# Questions at an Interface: A Nanobody on an ADF-H Domain

The target is an ADF-H domain-containing protein from Oryzinae.

Target sequence: MTRVDAAATASTKQKPRTEPELCSSSSSSSSVSLSPFRCCAAAADLAPLPLPPSSAMANSSSGVAVHDDCKLKFNELQSKRMHRFITFAMDNKGKEIIVDKIGDRTTSYEDFTSSLPEGDCRFAIYDFDFVTAEDVPKSRIFYILWSPDNAKVRSKMLYASSNEKFKKELNGIQLELQATDASEISLDALKDRVK

Starting nanobody, numbered straight along the chain: QVQLQESGGGLVQAGGSLRLSCAASGIIISYNTAAWYRQTPGKQRERIAIITSHGIIAYVDSVKGRFTISRDDAKNTMYLQMNSLIPEDTAVYYCNLIRFRGDGAEEFWGRGTQVTVSS

Co-folded model of the target and the binder:
Amino acid sequence: MTRVDAAATASTKQKPRTEPELCSSSSSSSSVSLSPFRCCAAAADLAPLPLPPSSAMANSSSGVAVHDDCKLKFNELQSKRMHRFITFAMDNKGKEIIVDKIGDRTTSYEDFTSSLPEGDCRFAIYDFDFVTAEDVPKSRIFYILWSPDNAKVRSKMLYASSNEKFKKELNGIQLELQATDASEISLDALKDRVK
Amino acid sequence: QVQLQESGGGLVQAGGSLRLSCAASGIIISYNTAAWYRQTPGKQRERIAIITSHGIIAYVDSVKGRFTISRDDAKNTMYLQMNSLIPEDTAVYYCNLIRFRGDGAEEFWGRGTQVTVSS
């Protein structure tokens, strides 16, 4: 029999379980047929992922919370156009999204892009003013996931898994952009999205 | 209260230059989209130059290469440098600001300044 490359080598396996937390299986009172056929070691049982408890909690795939200041500052930008940009970061523990930097309306686009770290991820909001091909002035609020190649894999995964939840907390986003390097967050990249 | 005040208009001979200024109070030009319009007698007001808050600039073809829009954020003032003027540039020139709020926009206008280009 050829080697089994189970998706859960160790896949395992071993479903962790802790106190009342719903998703762990640290000690298994389960009578799962501990079967020879699959999934160890690092291989776990290939049972379906345990579902999170309530729909109110299901929006965060990583369990990351959103600090109230994020929505407050976004609303200042969206409703009153008080800021040019806002950046957001995970806190030191990776459990909460917090406001990182705020740029006022005098901030250049280059100041914004320079505020993004080369070695870590950020979420960002940028208020972009432009003129259409019909010479109509317009404004669009961009939501940007900055995920540079040099960032740690765990950071990239944490931001990616939190992206949809955080985006939904910010009511009024009009356009979205993901960027991994400076060319993908150029002013031309924004211009192309508003065409 | 928002106020826009144009200055720098006047009479100039064809081929000459003028620089118009628009000073703003009660609103910050660099936070908003700003434009210059002009109106000749018997015609509708025409937008001739525009600058967005992050510095994207556009001109109509009739002034491209001759006119330059700019701003001085420290003085909260917008400018229109007009070079190689021709009699067809004779008009009242207006300063305009557009402030986006929520999903809407507000426009603000100056009173205008006359530019007359003699042949």

Every structure and every binding outcome below is a prediction computed from modelled complexes of target and binder, not a measurement.

## 1. I98K

Problem: Ile98 sits in the binder's CDR3. What does the replacement I98K do to the starting design?

Solution: It is predicted to be harmful, so the starting design stays the current lead. Ile98 rests against the target's Pro137. With Lys98 the model offers no dependable placement, so no new contacts can be read. A likely reason is that a charged side chain suits nonpolar Pro137 less well than isoleucine does.

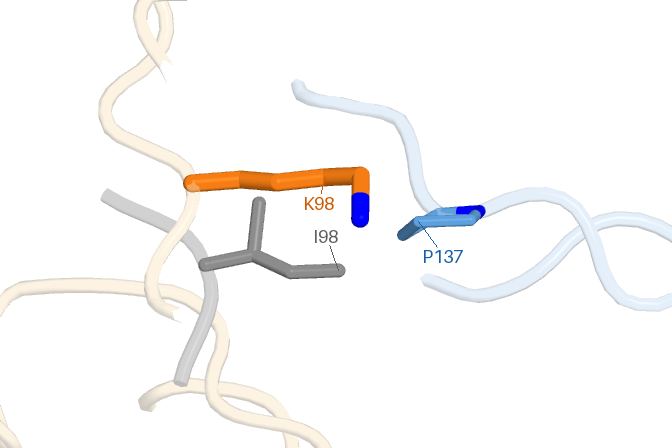
I98K in close-up beside the target's Pro137, with the old side chain gray, the new one orange and the target blue. These views use one predicted model apiece and draw its polar contacts as dashes; the text goes by what most predictions agree on, which may be fewer bonds.

## 2. T33Y, S53N, I98L

Problem: This step makes three replacements in the binder: T33Y in CDR1, S53N in CDR2 and I98L in CDR3. How does the set compare with the current lead?

Solution: Predicted binding is weaker, and the lead is unchanged. Before the step, Thr33 lightly meets the target's Asp129 and Pro137, Ser53 hydrogen-bonds to the target's Arg84 and Asp129, and Ile98 covers Pro137. None of the new side chains is placed reliably. Added bulk at 33 and 53 may crowd the site, but the three effects cannot be separated.

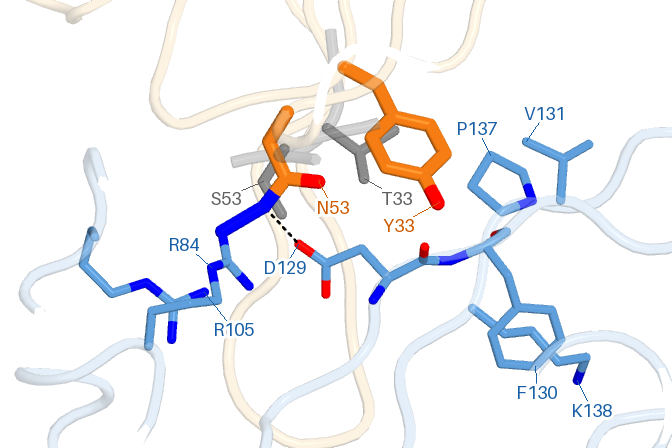
T33Y and S53N in close-up, near the target's Arg84, Asp129 and Pro137.

## 3. Y31H, G102Y

Problem: Take Y31H in CDR1 together with G102Y in CDR3. Does the pair help the binder?

Solution: The pair scores below the current lead, which stays in place. Tyr31 lies on the target's Arg105 and Thr106, and its backbone hydrogen-bonds to Arg105. Gly102 uses its backbone to hydrogen-bond with the target's Ser79 and Arg81. The model loses confidence in both regions. Replacing glycine, which has no side chain, with bulky tyrosine may disturb that backbone pairing, though Y31H could share the blame.

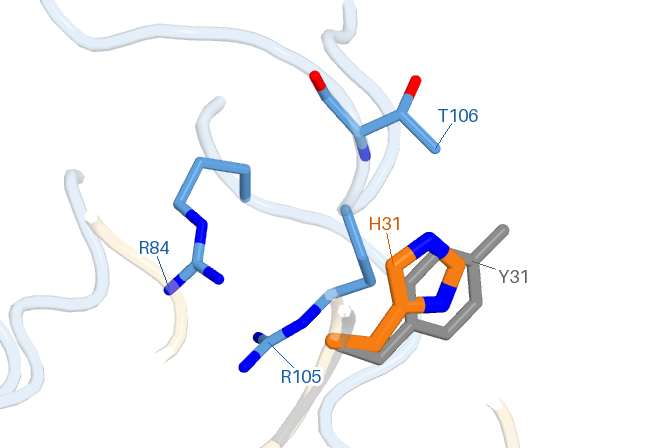
Y31H, with the variant laid onto the earlier design's pose, near the target's Arg84, Arg105 and Thr106.

## 4. S30G, Y31L, S53K

Problem: Now S30G and Y31L change neighbors in CDR1, while S53K changes CDR2. What should we expect of the three together?

Solution: The step is expected to hurt, and the current lead is kept. In the lead, Ser30 grazes the target's Arg84, Arg105 and Thr106, Tyr31 covers Arg105 and Thr106, and Ser53 hydrogen-bonds to Arg84 and Asp129. No trustworthy contacts replace these. Lys53 would bring positive charge close to Arg84, a plausible source of repulsion, but the step does not isolate it.

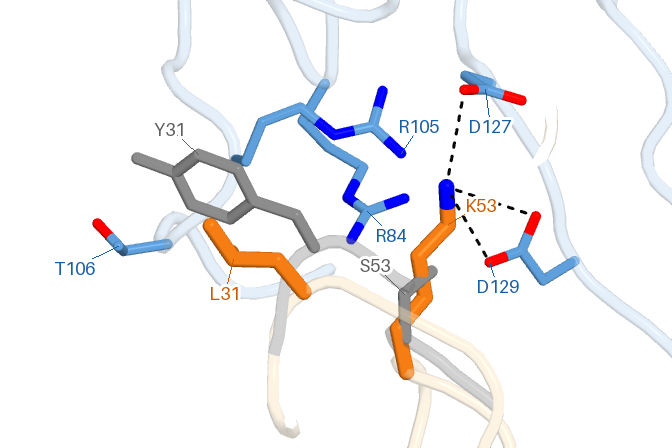
S53K and Y31L in close-up, near the target's Arg84, Arg105 and Asp129.

## 5. S53Y

Problem: What happens when position 53, in CDR2, changes alone, by S53Y?

Solution: Predicted binding is weaker than the current lead's, so Ser53 remains. That small serine hydrogen-bonds to the target's Arg84 and Asp129, and the model cannot settle Tyr53 in its place. Here the loss belongs to a single replacement. Size is the likely problem: tyrosine is far larger than serine.

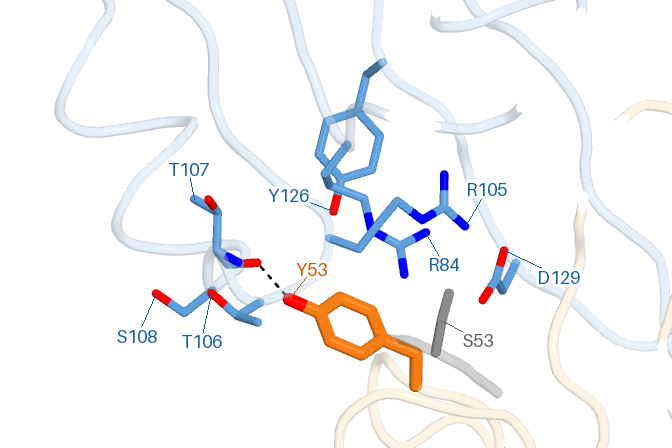
S53Y in close-up, near the target's Arg84, Arg105, Tyr126 and Asp129.

## 6. T33P, S53K

Problem: The next pair is T33P in CDR1 and S53K in CDR2. Is it an improvement on the current lead?

Solution: No, it is predicted to be harmful and is not carried forward. Thr33 has only slight contact with the target's Asp129 and Pro137, while Ser53 holds its hydrogen bonds to Arg84 and Asp129. Neither new residue is confidently placed. Proline restricts the backbone, which may not suit this loop, yet S53K could equally account for the result.

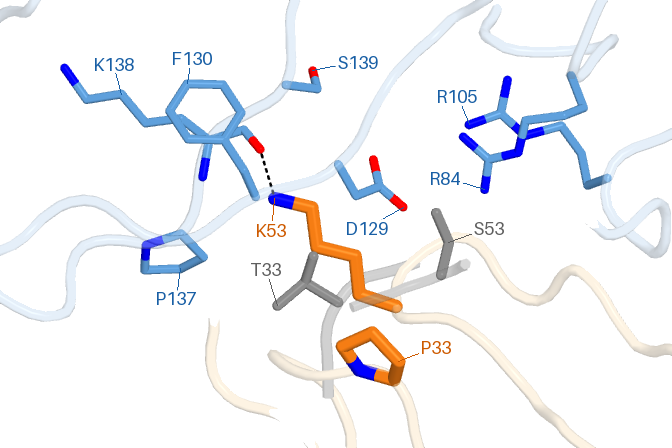
S53K and T33P in close-up, near the target's Arg84, Asp129 and Pro137.

## 7. T52S, F100Y, R101K

Problem: These three replacements look gentle: T52S in CDR2, with F100Y and R101K in CDR3. Are they gentle in effect?

Solution: They score below the current lead, which does not change. Thr52 sits against the target's Asp129 and Phe130, Phe100 spreads over Pro137, Lys138 and Ser139, and Arg101 just reaches Ser79 and Arg81. The variant's contacts are too uncertain to read. Similar chemistry is evidently no guarantee here, and nothing shows which replacement matters most.

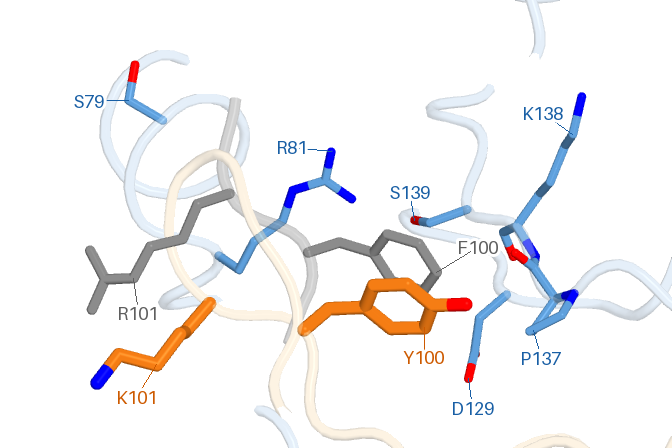
F100Y and R101K in close-up, near the target's Ser79, Arg81, Pro137 and Lys138.

## 8. N32D, T33S, A58G

Problem: N32D and T33S fall in CDR1, and A58G in CDR2. What does this set do?

Solution: Predicted binding is weaker, and the lead stands. Of the three original residues, only Thr33 meets the target at all, lightly, at Asp129 and Pro137. Asn32 and Ala58 have no steady contact. The variant has no reliable pose, so the contacts do not explain the loss.

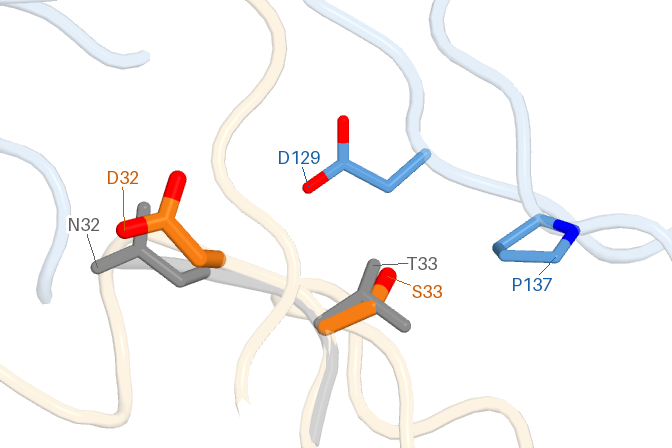
T33S and N32D, with the variant laid onto the earlier design's pose, near the target's Asp129 and Pro137.

## 9. A105I

Problem: Ala105 lies in CDR3 without steady contact with the target. Does A105I make any difference?

Solution: The replacement is predicted to be harmless: it scores about level with the current lead, and is not adopted. Ile105 finds no steady contact either. Elsewhere, the binder's Phe100 gains contact with the target's Asp129, while Gly102 loses its backbone hydrogen bond with Ser79. These shifts may offset each other, though that is only an inference.

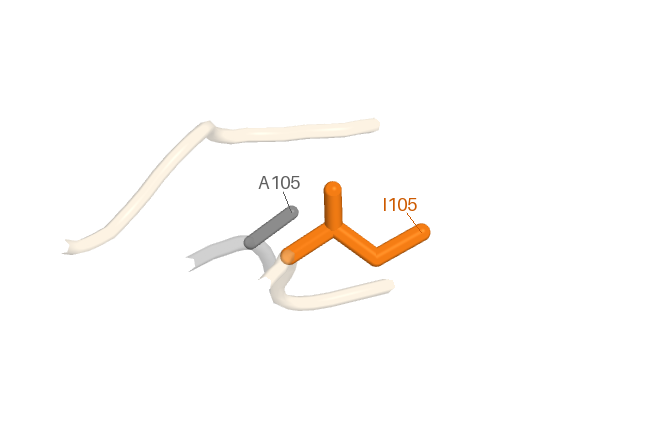
A105I, with the old binder laid onto the new pose and no target residue close enough to be drawn.

## 10. Y31D, T33V

Problem: Two CDR1 positions change together, by Y31D and T33V. How does the pair fare?

Solution: It scores above the current lead and becomes the new one. Asp31 keeps the backbone hydrogen bond to the target's Arg105 and still lies against it, but gives up Thr106. Val33 now rests firmly on Asp129, where Thr33 had only slight contact. Nearby, the binder's Arg47 forms a salt bridge with Asp135, and Ser53 and His54 gain hydrogen bonds to Asp129. Opposite charges at Asp31 and Arg105 probably help, but the pair shares the credit.

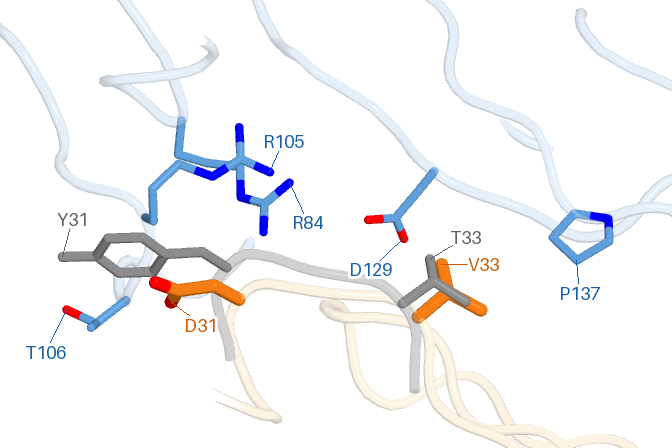
Y31D and T33V in close-up, near the target's Arg105, Thr106, Asp129 and Pro137.

## 11. F100P

Problem: With Asp31 and Val33 in place, what does F100P do in CDR3?

Solution: It is predicted to be very harmful, falling far below the current lead, so Phe100 stays. That phenylalanine covers the target's Pro137, Lys138 and Ser139, and Pro100 has no dependable pose there. Proline lacks the broad aromatic ring, which probably accounts for much of the loss. This replacement is tested alone.

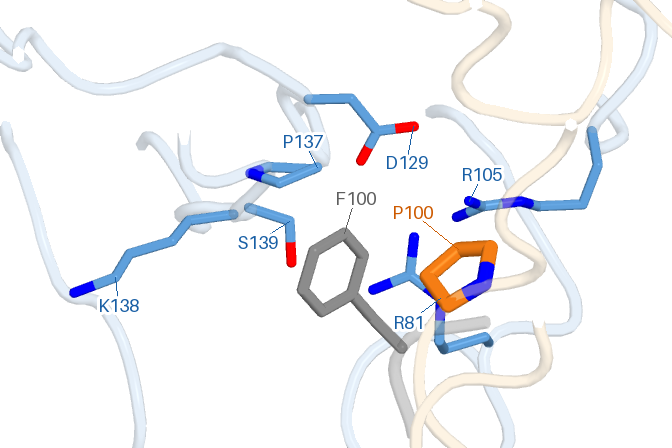
F100P in close-up, near the target's Asp129, Pro137, Lys138 and Ser139.

## 12. A58V, R101I, A105S

Problem: This step combines A58V in CDR2 with R101I and A105S in CDR3. Where does it leave the binder?

Solution: Predicted binding is stronger, and all three replacements join the current lead. Val58 lightly touches the target's Val131 and Asp135, where Ala58 had no steady contact. Ile101 keeps the slight contact that Arg101 had with Ser79 and Arg81. Ser105, like Ala105, meets nothing steadily. Removing a positive charge near Arg81 may help, but the three are not tested apart.

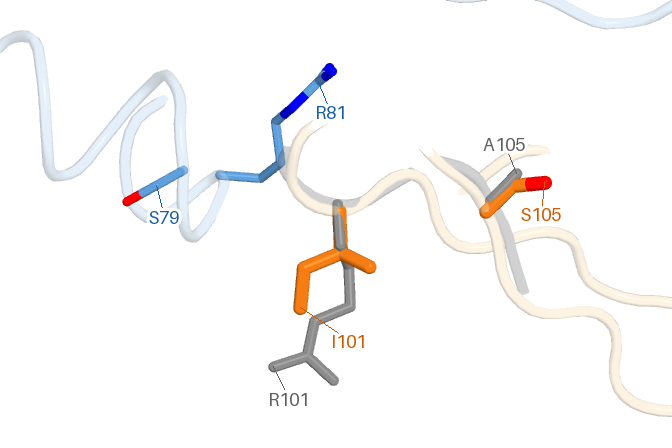
R101I and A105S in close-up, near the target's Ser79 and Arg81.

## 13. I50T, G102T

Problem: I50T alters CDR2 and G102T alters CDR3. Can threonine serve at both places?

Solution: The pair is expected to hurt, and the current lead is retained. Thr50 still meets the target's Val131 but loses Pro137. Thr102 hydrogen-bonds through its side chain to the backbone of Gln78, in place of Gly102's backbone bonds to Ser79 and Arg81. The binder's Val33 and Arg47 gain contact with Pro137, which evidently does not compensate. Threonine is more polar than isoleucine, so it may suit the Val131 and Pro137 surface less well.

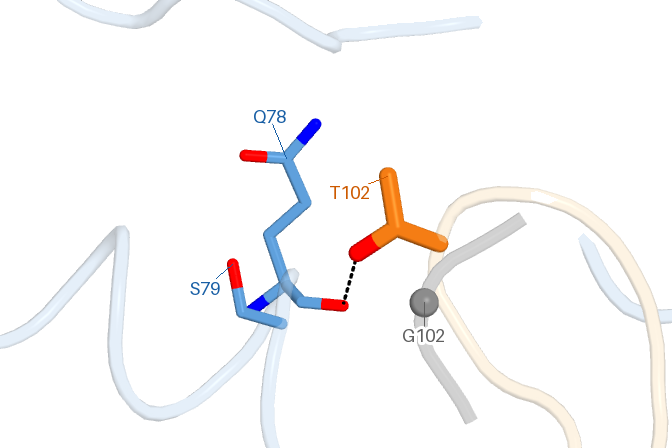
G102T in close-up, near the target's Gln78 and Ser79.

## 14. V33Y, F100Y

Problem: Could two tyrosines, from V33Y in CDR1 and F100Y in CDR3, serve better than the residues now there?

Solution: This step falls far below the current lead and is dropped. Val33 lies on the target's Asp129, and Phe100 covers Asp129, Pro137, Lys138 and Ser139. The model places neither tyrosine with confidence. Both add a polar hydroxyl, and Tyr33 is also much bulkier than valine; either could be at fault.

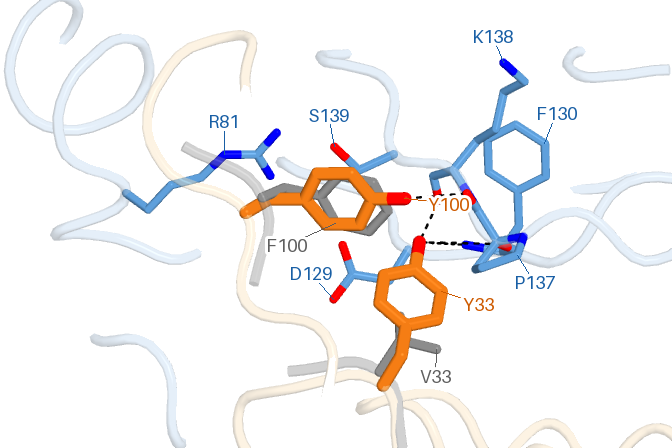
F100Y and V33Y in close-up, near the target's Asp129, Pro137 and Lys138.

## 15. V33D

Problem: What if position 33 carries a negative charge, through V33D alone?

Solution: Predicted binding is much weaker, and Val33 is kept. Valine rests on the target's Asp129, whereas Asp33 has no reliable pose. The likely reason is simple: two negative charges brought close together repel. With one replacement made, the loss can be assigned to it.

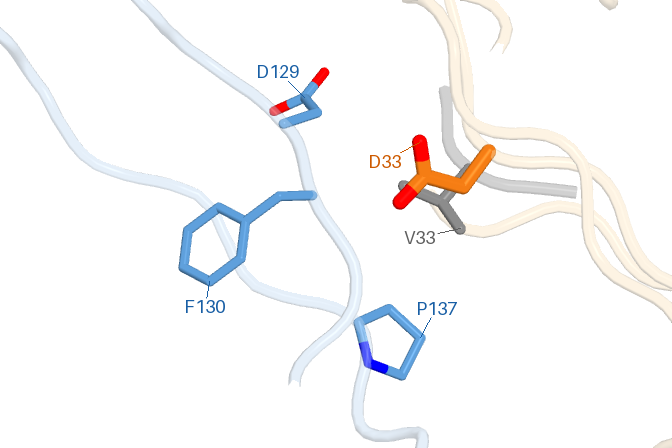
V33D in close-up, near the target's Asp129, Phe130 and Pro137.

## 16. S53K, F100E

Problem: Here both new side chains are charged: S53K in CDR2 and F100E in CDR3. What is the result?

Solution: The pair is predicted to be very harmful, and the current lead holds. Ser53 hydrogen-bonds to the target's Arg84 and Asp129, and Phe100 covers Asp129, Pro137, Lys138 and Ser139. Neither replacement is dependably modelled. Glu100 gives up a nonpolar ring and brings negative charge toward Asp129, a probable cost, but S53K may contribute.

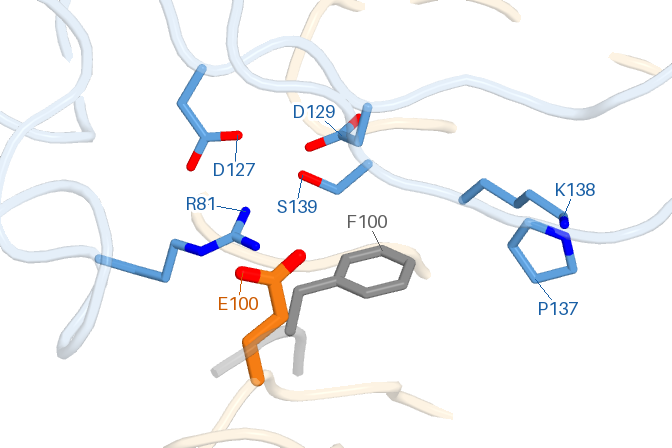
F100E, with the variant laid onto the earlier design's pose, near the target's Asp129, Pro137 and Lys138.

## 17. G55D

Problem: Gly55, in CDR2, has no steady contact with the target. Does G55D matter?

Solution: It is predicted to be helpful, scoring above the current lead and replacing it. Asp55 makes no steady contact itself. Around it, the binder's Val33 gains the target's Pro137 and Ile56 gains Phe130, while Arg47, His54 and Phe100 lose contacts with Asp135, Asp129 and Asp129 respectively. These mixed changes do not clearly explain the gain, though it belongs to this single replacement.

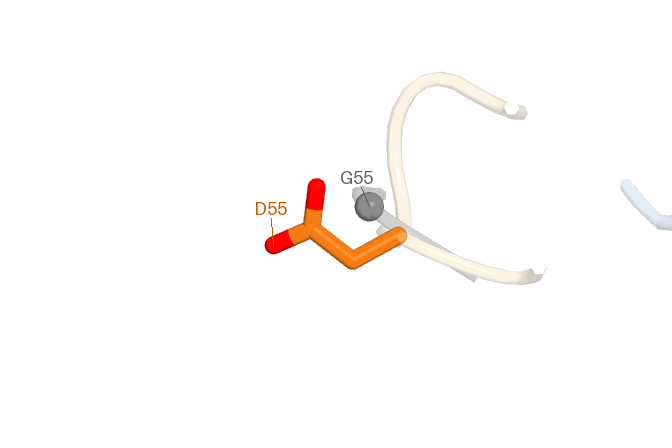
G55D in close-up, with no target residue close enough to be drawn.

## The design that leads at the end

The best design overall carries Y31D, T33V, G55D, A58V, R101I and A105S, and its predicted binding is far stronger than the starting design's.

Final nanobody: QVQLQESGGGLVQAGGSLRLSCAASGIIISDNVAAWYRQTPGKQRERIAIITSHDIIVYVDSVKGRFTISRDDAKNTMYLQMNSLIPEDTAVYYCNLIRFIGDGSEEFWGRGTQVTVSS

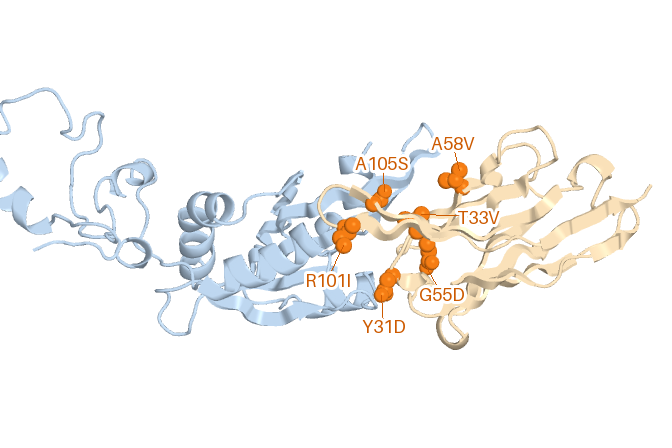
The whole final complex, with the target pale blue, the binder pale orange and the side chains that differ from the start as orange spheres.

## What this target wants from a binder

The predictions favor a nonpolar surface against the target's Val131 and Pro137. Ile50, Val33, Ile98 and Phe100 supply it. Lysine at 98 and aspartate at 33 are each predicted to hurt on their own. At 100, keep phenylalanine: proline alone is very harmful, and tyrosine and glutamate appear only in losing combinations.

Near the target's Arg84 and Asp129, position 53 favors a small, hydrogen-bonding serine. Tyrosine fails there alone, while asparagine and lysine fail only in company. His54 adds hydrogen bonds to Tyr126 and Asp129, and Ile56 offers nonpolar contact to Phe128 and Phe130; neither position is varied.

Facing the target's Arg105, an acidic residue at 31 looks suitable, though Y31D succeeds only alongside T33V. At 102, glycine's backbone bonds to Ser79 and Arg81 seem worth keeping, since tyrosine and threonine both sit in weaker combinations.

Finally, positions with little or no contact can still count. G55D helps alone for reasons the contacts leave open, and A58V, R101I and A105S help as a set. What the predictions advise against is bulk at 53, negative charge beside Asp129, and the loss of the aromatic ring at 100.